A site that mixes exposed backbone, oily side chains and charges poses a threefold problem: a binder must supply hydrogen bonds, cover the nonpolar surface and accommodate the glutamates, lysines and arginine around it. Here a helix and neighbouring strands form such a site on an acyl-ACP thioesterase N-terminal hotdog domain-containing protein from Gilvibacter. All structures and binding effects below are model predictions, not experimental findings.

The target sequence: MKPQVFEFTVTVASEHIDAQNHVNNLVYLEWCLEAAEKHWSRNATNQLLNEYVWFVLKHEIQYKAQAVLGDQLCLKTWVSSNAGVRSERQYEIYNQNSGKLLVQAKTLWCLLRADSKKPTAIPEEICNLFVDE

The starting design, a 72-residue minibinder: RSRLSSNFRRYLARVRVRPSDDPDDDGYPEYIILLFADKSITVDLMISHLRDFWREEYGDDYDIDISIERLD

Backbone model:
Amino acid sequence: MKPQVFEFTVTVASEHIDAQNHVNNLVYLEWCLEAAEKHWSRNATNQLLNEYVWFVLKHEIQYKAQAVLGDQLCLKTWVSSNAGVRSERQYEIYNQNSGKLLVQAKTLWCLLRADSKKPTAIPEEICNLFVDE
Amino acid sequence: RSRLSSNFRRYLARVRVRPSDDPDDDGYPEYIILLFADKSITVDLMISHLRDFWREEYGDDYDIDISIERLD
């Protein structure tokens, strides 16, 4: 069993750029969270989407290099561990042409039941959505 | 899915951790958390879940102060 890697491509546009002509640091995190949402919604059944919601407890993000207007970026994300009610997801963002690593990040997620909003143990069915043979 | 995008709100949470017996100790971190939260999750519930997590991480000898600002 190995983590399923989800890939997400983005082109840097003017709305992503700060006063220093580089991608705003918060934008990288927004892309990470968008990729996580897309990976979940692609793999989950409608029943799972209706029964469960995810809530973020913590981010850790390291900015290793900069991106500029027009750069094409590849974001890779995968679930690295599940324990109880919590799931750790990792992210890497690369410049697609140079292969340079720009960002490494982790998010700690808590699984909630959609009806009660209470933390719930992650079912094996959900864990299995994010692994490959 | 468009439904998932339209059902989410963006928030910025600030989590400040301070020892209960030395509140002037500024050596402890402030955590900044970007939240994508389903519209059905109230701010009070977000605070409750975050407080439970950070209290577990630091234990009972620390005060956990949480503020949440809606971004959209």

The binder's second strand lies along the site, where its Leu34 makes a backbone hydrogen bond to target His59, and its first helix covers target Phe55 and Leu57. Each step makes one or more swaps in the working design, the best binder so far. Swaps always name binder residues.

Ile33, on the binder's second strand, rests against target His59, while Met46, on its helix, touches target Phe55. Would you expect Ile33Met with Met46Val to loosen the hold? Yes, the predicted hold loosens, and the starting design stays. The variant cannot be placed reliably on the target, so no contacts show which swap is responsible.

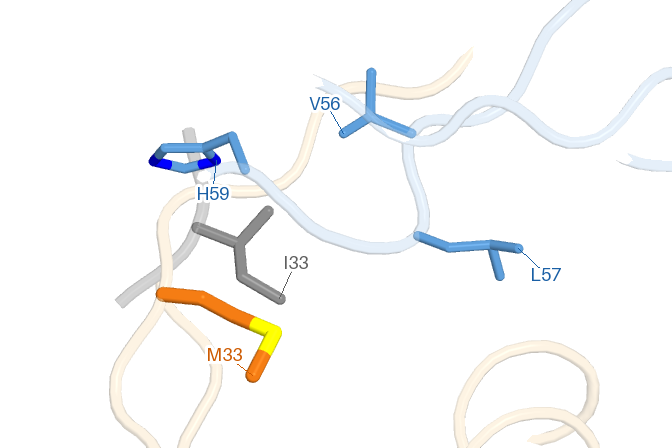
Ile33Met near target Val56, Leu57 and His59, with the old side chain in gray, the new one in orange and target residues in blue. Each close-up shows one of several predicted models, with close polar atoms joined by dashes; the text counts only contacts that most of the models share.

What happens to affinity with Met46Gln alone, which puts an amide where methionine meets target Phe55? Predicted affinity rises, and this becomes the working design. Glutamine keeps the Phe55 contact, plausibly because its reach resembles methionine's. Elsewhere, binder Arg3 gains a hydrogen bond to the backbone of target Trp54, and binder Glu57 a salt bridge to target Arg86. These may outweigh the contacts that binder Phe8 and Leu35 lose with target Glu37 and Val56.

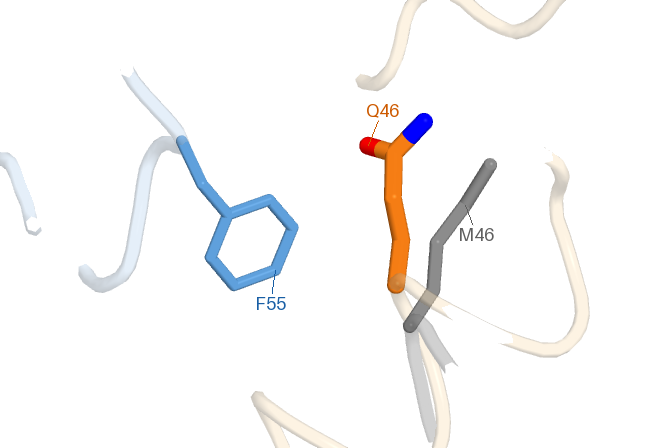
Met46Gln beside target Phe55.

Binder Leu4, in the opening loop, touches target Glu34 and Glu37, and the binder's helical Glu56 and Glu57 both pair with target Arg86. How would Leu4Phe, Glu56Ile and Glu57Arg change engagement? They greatly weaken predicted engagement, leaving no dependable model of the complex. Removing both acids and setting a positive charge near Arg86 is a plausible cause, though the bulkier loop residue may contribute.

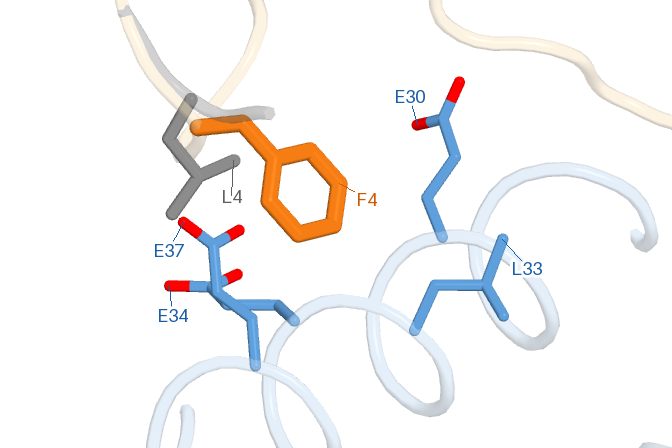
Leu4Phe, laid onto the earlier design's pose, near target Glu30, Leu33, Glu34 and Glu37.

Arg10, on the binder's first strand, forms a salt bridge with target Glu30, and Leu71, in its tail, grazes target Leu26. Should Arg10Glu with Leu71Phe loosen the hold? Yes, the modelled hold loosens. Phe71 sits more fully against Leu26, but Glu10 brings a negative charge close to Glu30, and binder Arg3 loses its bond to target Trp54. Repulsion in place of attraction probably outweighs the added packing.

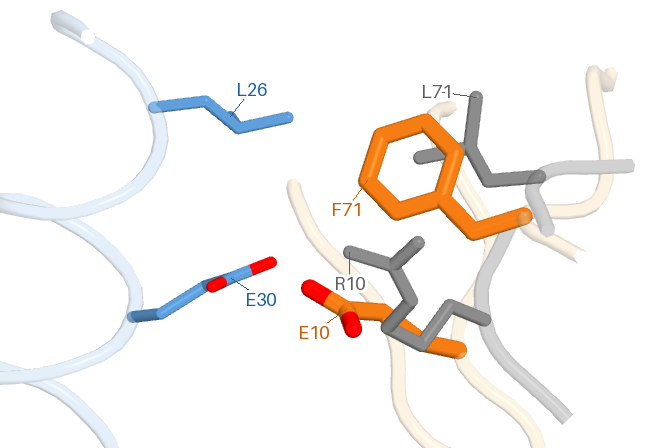
Arg10Glu and Leu71Phe with target Leu26 and Glu30.

On the binder's second strand, Phe36 leans on target Leu33. How does affinity respond to Phe36Val together with Glu57Asp, which shortens an acid paired with target Arg86? Predicted affinity falls sharply, and the binder's position becomes uncertain. Either shorter side chain might fail to reach its partner, and this step cannot separate them.

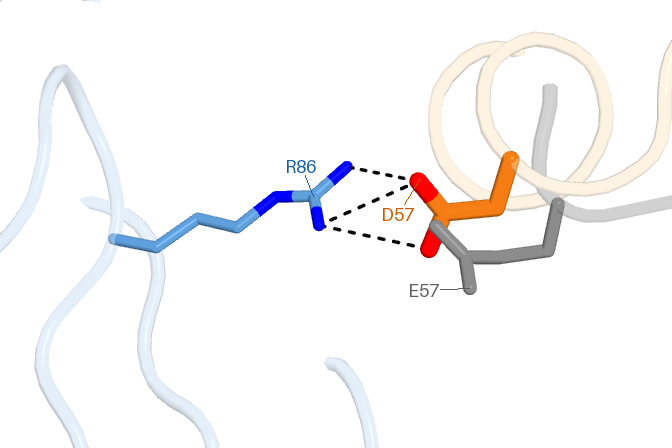
Glu57Asp beside target Arg86.

Binder Ile41, in the loop before the helix, touches target Val53 and Lys117. How would engagement change with Ile41Ala, Arg10Phe at the bridge to target Glu30, and Leu71Ala at the light contact with target Leu26? Computed engagement is much weaker, with no trustworthy placement. Phenylalanine cannot form a salt bridge and alanine covers little surface, so several losses may add up.

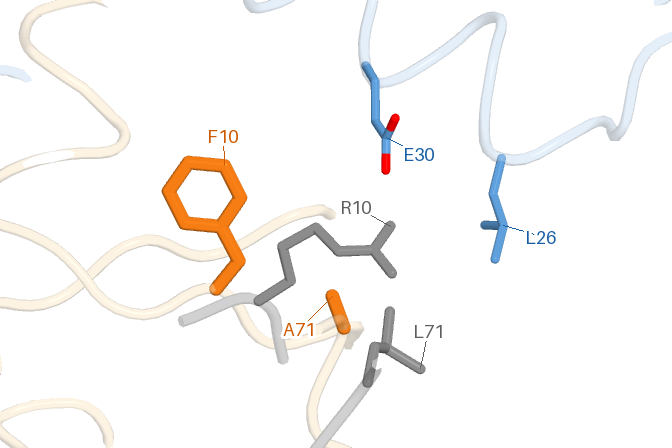
Arg10Phe and Leu71Ala with target Leu26 and Glu30.

His49, on the binder's helix, nestles among target Phe55, Leu112 and Pro119 and hydrogen-bonds to the backbone of target Lys117. Binder Gln46 also meets Phe55, and binder Arg1 brushes target Glu37. Would Arg1Val, Gln46Thr and His49Trp loosen the hold? Yes, the predicted hold loosens greatly, and no reliable complex emerges. Tryptophan may be too large here, or the branched threonine may suit the helix poorly.

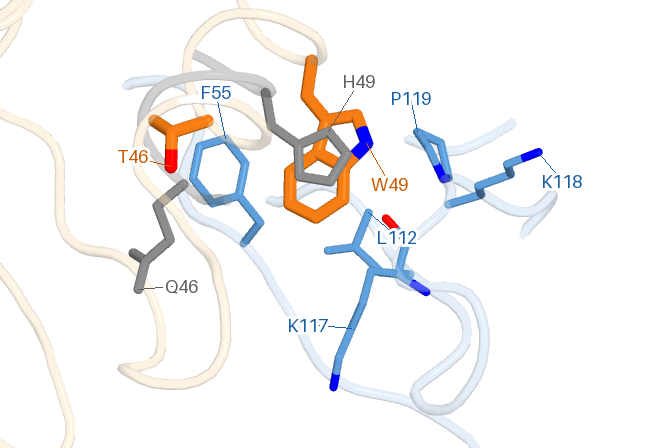
His49Trp and Gln46Thr among target Phe55, Leu112, Lys117 and Pro119.

The binder's helical Phe53 lies against target Leu57, Arg86 and Leu108, while its Arg3 hydrogen-bonds to target Glu37 and Trp54. What do Arg3Gln and Phe53Ala do to affinity? Predicted affinity drops steeply, and the binding arrangement is unresolved. Losing the ring probably uncovers a nonpolar patch, although the loop swap may share the blame.

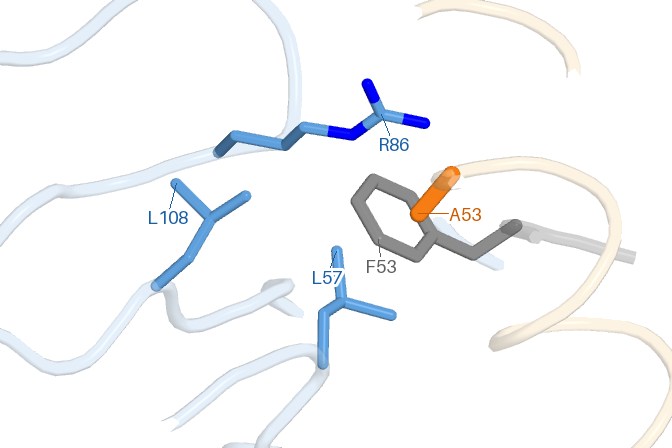
Phe53Ala with target Leu57, Arg86 and Leu108.

How would Glu56Ser, which removes one of the acids paired with target Arg86, change engagement? It leaves predicted engagement about the same and is not carried forward. Serine only skims the arginine. This bridge seems dispensable here, perhaps because binder Glu57 can still pair with the same charge.

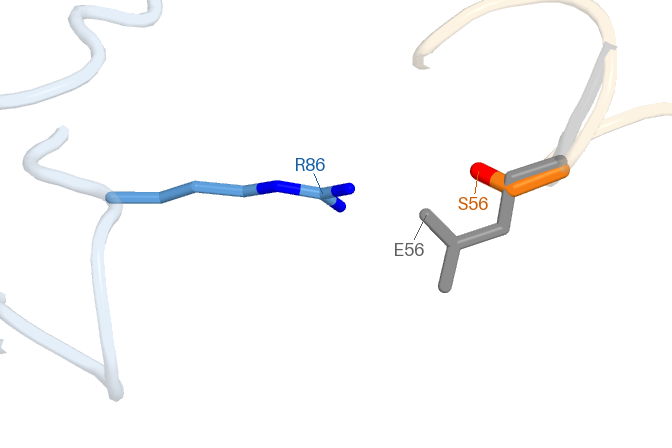
Glu56Ser beside target Arg86.

Leu35, on the binder's second strand, makes only faint contact with target Phe55. Would you expect Leu35Gln to loosen the hold? Yes, the computed hold loosens. The binder shifts, and its Gln35 settles against target Leu33. Binder Phe8 and Ile32 gain contacts, but binder Arg3, Ile33 and Leu34 lose theirs with target Trp54, His59 and Leu26, respectively. The shift appears to cost more than it returns.

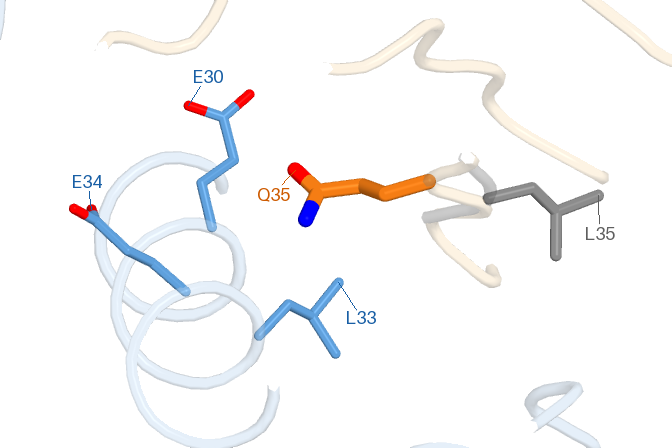
Leu35Gln near target Glu30, Leu33 and Glu34, with the old binder laid onto the new pose.

Binder Arg1 grazes target Glu37, and binder Gln46 rests on target Phe55. What change in affinity follows Arg1Asn with Gln46Gly? Predicted affinity falls. Asn1 lightly touches target Glu34 and Lys38, Gly46 hardly reaches Phe55, and binder Arg3 and Leu4 lose contacts, while binder Ile41 trades target Lys117 for Phe55. Glycine removes packing and tends to destabilize helices, which may explain part of the decline.

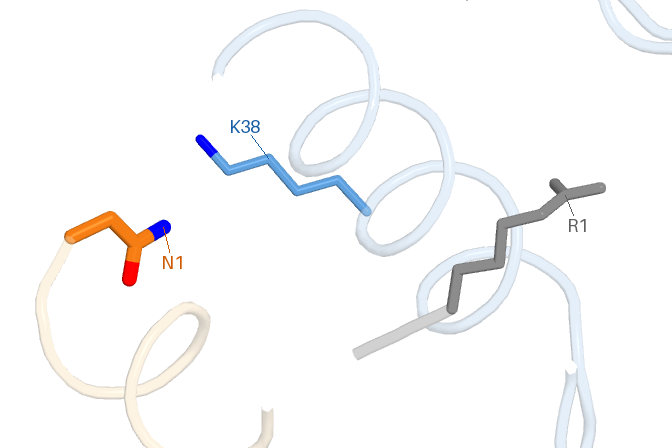
Arg1Asn near target Lys38, with the old binder laid onto the new pose.

In the binder's opening loop, Arg3 bonds to target Glu37 and Trp54, whereas Ser5 has no steady partner. Binder Leu35 still just brushes target Phe55. How would Arg3Asn, Ser5Pro and Leu35Gln change engagement? They greatly strengthen predicted engagement, and all three join the working design.

Asn3 hydrogen-bonds to target Glu34, and Pro5 rests against target Glu37. Gln35 now lies along target Phe55 and Val56 and hydrogen-bonds to the Val56 backbone. Binder Ser40 and Trp54 gain bonds to target Lys117 and the backbone of target Leu57, respectively, while binder Glu57 loses its salt bridge. Since Leu35Gln alone is unfavorable, the altered loop probably lets the binder sit where the amide can find a backbone partner.

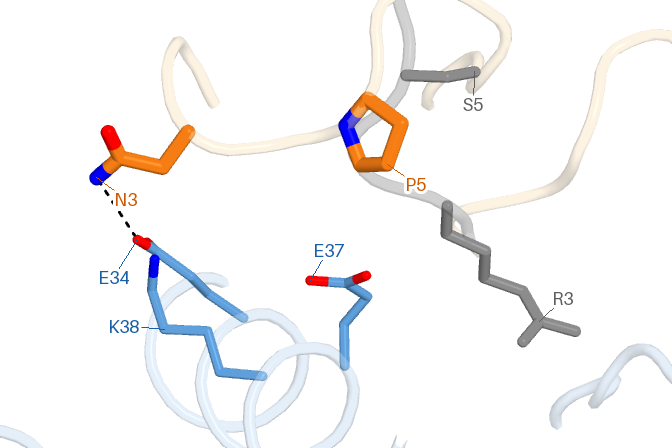
Arg3Asn and Ser5Pro near target Glu34, Glu37 and Lys38, with the old binder laid onto the new pose.

Binder Gln35 and Trp54 now bond to the target backbone at Val56 and Leu57, and binder Arg1 skims target Glu34. Would Arg1Asn, Gln35Met and Trp54Tyr loosen the hold? Yes, the modelled hold is far looser. Asn1 and Met35 have no steady partners, and Tyr54 only grazes target Leu57 and Lys58. Binder Glu57 regains its bridge, but binder Leu34 and Ser40 lose contacts. Giving up the bonds to the target backbone is a likely cause.

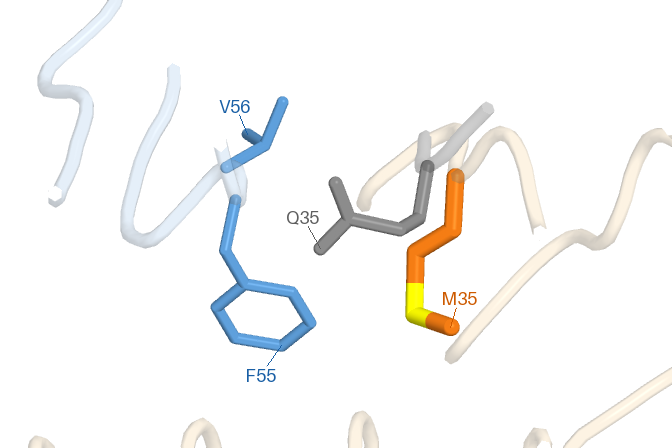
Gln35Met beside target Phe55 and Val56.

Binder Asn3 bonds to target Glu34, binder Ile33 covers target Val56 and His59, and binder Gln35 bonds to the Val56 backbone. Where does affinity go with Asn3Asp, Ile33Lys and Gln35Leu? Predicted affinity falls a long way, with no credible bound arrangement. Each swap is suspect: aspartate faces an acid, lysine brings charge to a largely nonpolar contact, and leucine's side chain cannot hydrogen-bond.

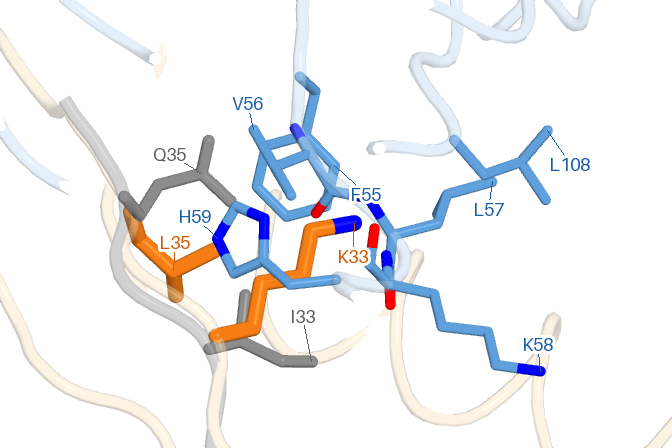
Ile33Lys and Gln35Leu, laid onto the earlier design's pose, along target Phe55 through His59.

Binder Phe36 now touches target Glu30 and Leu33. How would Phe36Val alone change engagement? It severely weakens computed engagement, and the binder can no longer be placed with confidence. This isolates a swap earlier paired with Glu57Asp. Valine is nonpolar too, so the ring's reach and broad face probably matter against the target helix.

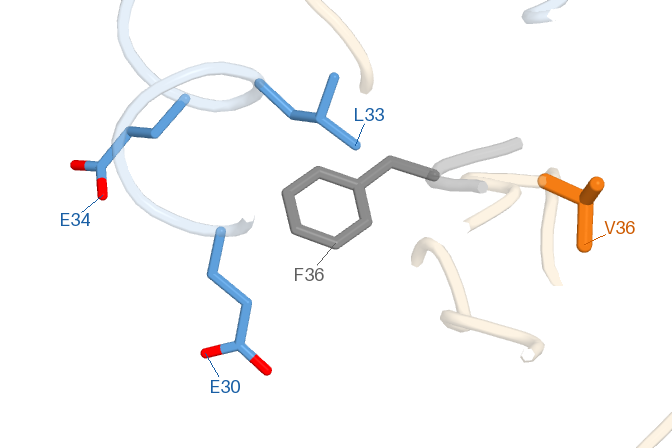
Phe36Val, laid onto the earlier design's pose, near target Glu30, Leu33 and Glu34.

Would Phe36Leu at that same contact loosen the hold, when joined by Glu56Asp at the bridge to target Arg86? Yes, the predicted hold loosens greatly, again without a reliable placement. This fits a need for the ring, but the shorter acid may matter too, now that binder Glu57 no longer shares the bridge.

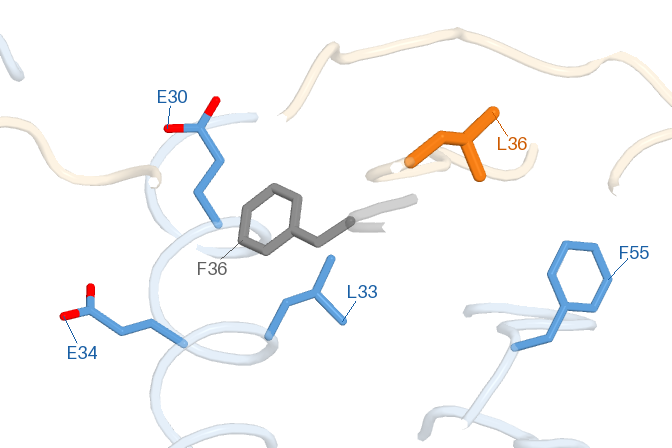
Phe36Leu among target Glu30, Leu33, Glu34 and Phe55.

Ala37, on the binder's second strand, has no steady partner, while binder His49 touches target Phe55, Leu112 and Pro119 and bonds to the backbone of target Lys117. What happens to affinity with Ala37Val and His49Leu? Predicted affinity rises, and both swaps enter the working design. Leu49 gives up the hydrogen bond but keeps the nonpolar neighbours, and Val37 lightly touches target Trp54 and Phe55. Leucine may suit these oily surroundings better, though neither swap is tested alone.

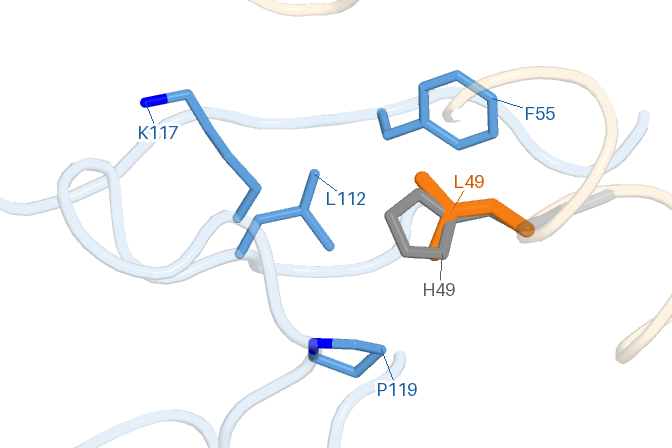
His49Leu among target Phe55, Leu112, Lys117 and Pro119.

Arg1, at the binder's tip, now makes no lasting target contact. How would Arg1Ser change engagement? Modelled engagement is essentially unchanged, so the working design stays. Serine merely brushes target Glu34, probably too lightly to matter.

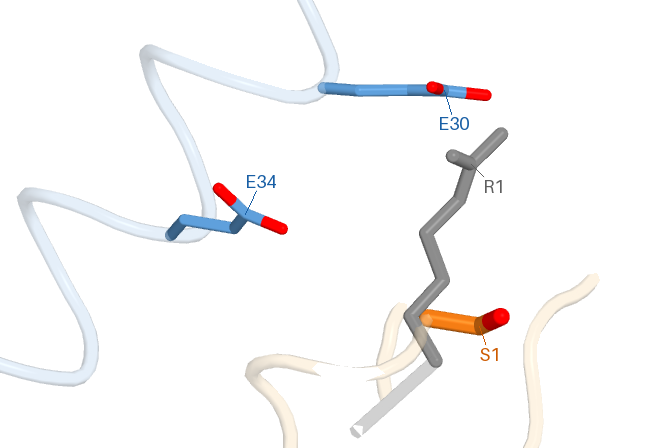
Arg1Ser near target Glu30 and Glu34.

Neither Arg14, on the binder's first strand, nor Asp24, in one of its loops, steadily touches the target. Would you expect Arg14Thr and Asp24Gly to loosen the hold? No, the predicted hold is about the same, and the swaps are not kept. The new residues also lack steady contacts, which probably explains the indifference.

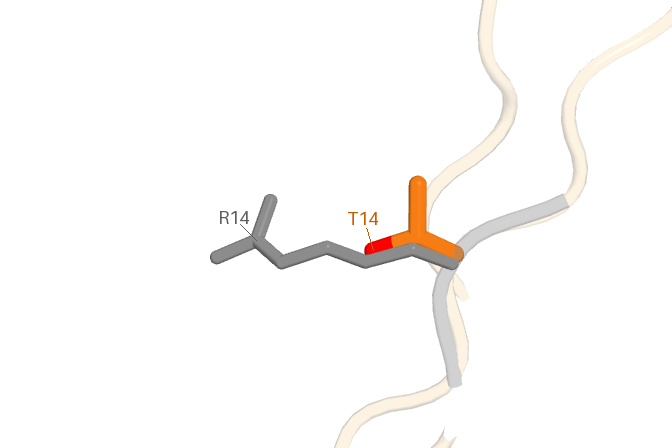
Arg14Thr, with no target residue close enough to be drawn.

The best design overall carries Arg3Asn, Ser5Pro, Leu35Gln, Ala37Val, Met46Gln and His49Leu. Its interface is confidently modelled, and it is predicted to bind far better than the start.

Its sequence: RSNLPSNFRRYLARVRVRPSDDPDDDGYPEYIILQFVDKSITVDLQISLLRDFWREEYGDDYDIDISIERLD

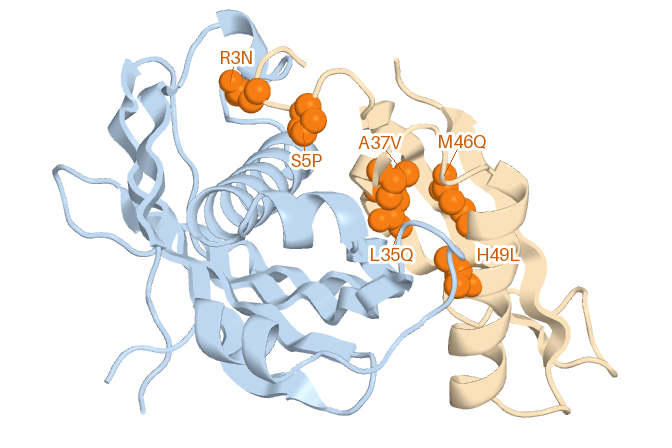
The whole final complex, with the target in pale blue, the binder in pale orange and the side chains that differ from the start as orange spheres.

The predictions favor a binder whose second strand combines nonpolar cover with bonds to the target backbone. Binder Ile33 covers target Val56 and His59, while binder Leu34 bonds to His59 and meets target Leu29, Glu30 and Leu33. Position 36 does best with phenylalanine against the target helix. Glutamine at 35 reaches the backbone of target Val56, but is favored only in company with binder Asn3 and Pro5.

On the binder's helix, the predictions favor glutamine at 46 and leucines at 49 and 50 around target Phe55, phenylalanine at 53 over target Leu57 and Leu108, and tryptophan at 54 bonding to the Leu57 backbone. They also favor keeping an acid within reach of target Arg86. The clearest thing to avoid is shrinking binder Phe36. Combined swaps also warn against like charges near target Glu30, Glu34 or Arg86, and against a short residue at binder position 46, a bulky one at 49 or alanine at 53.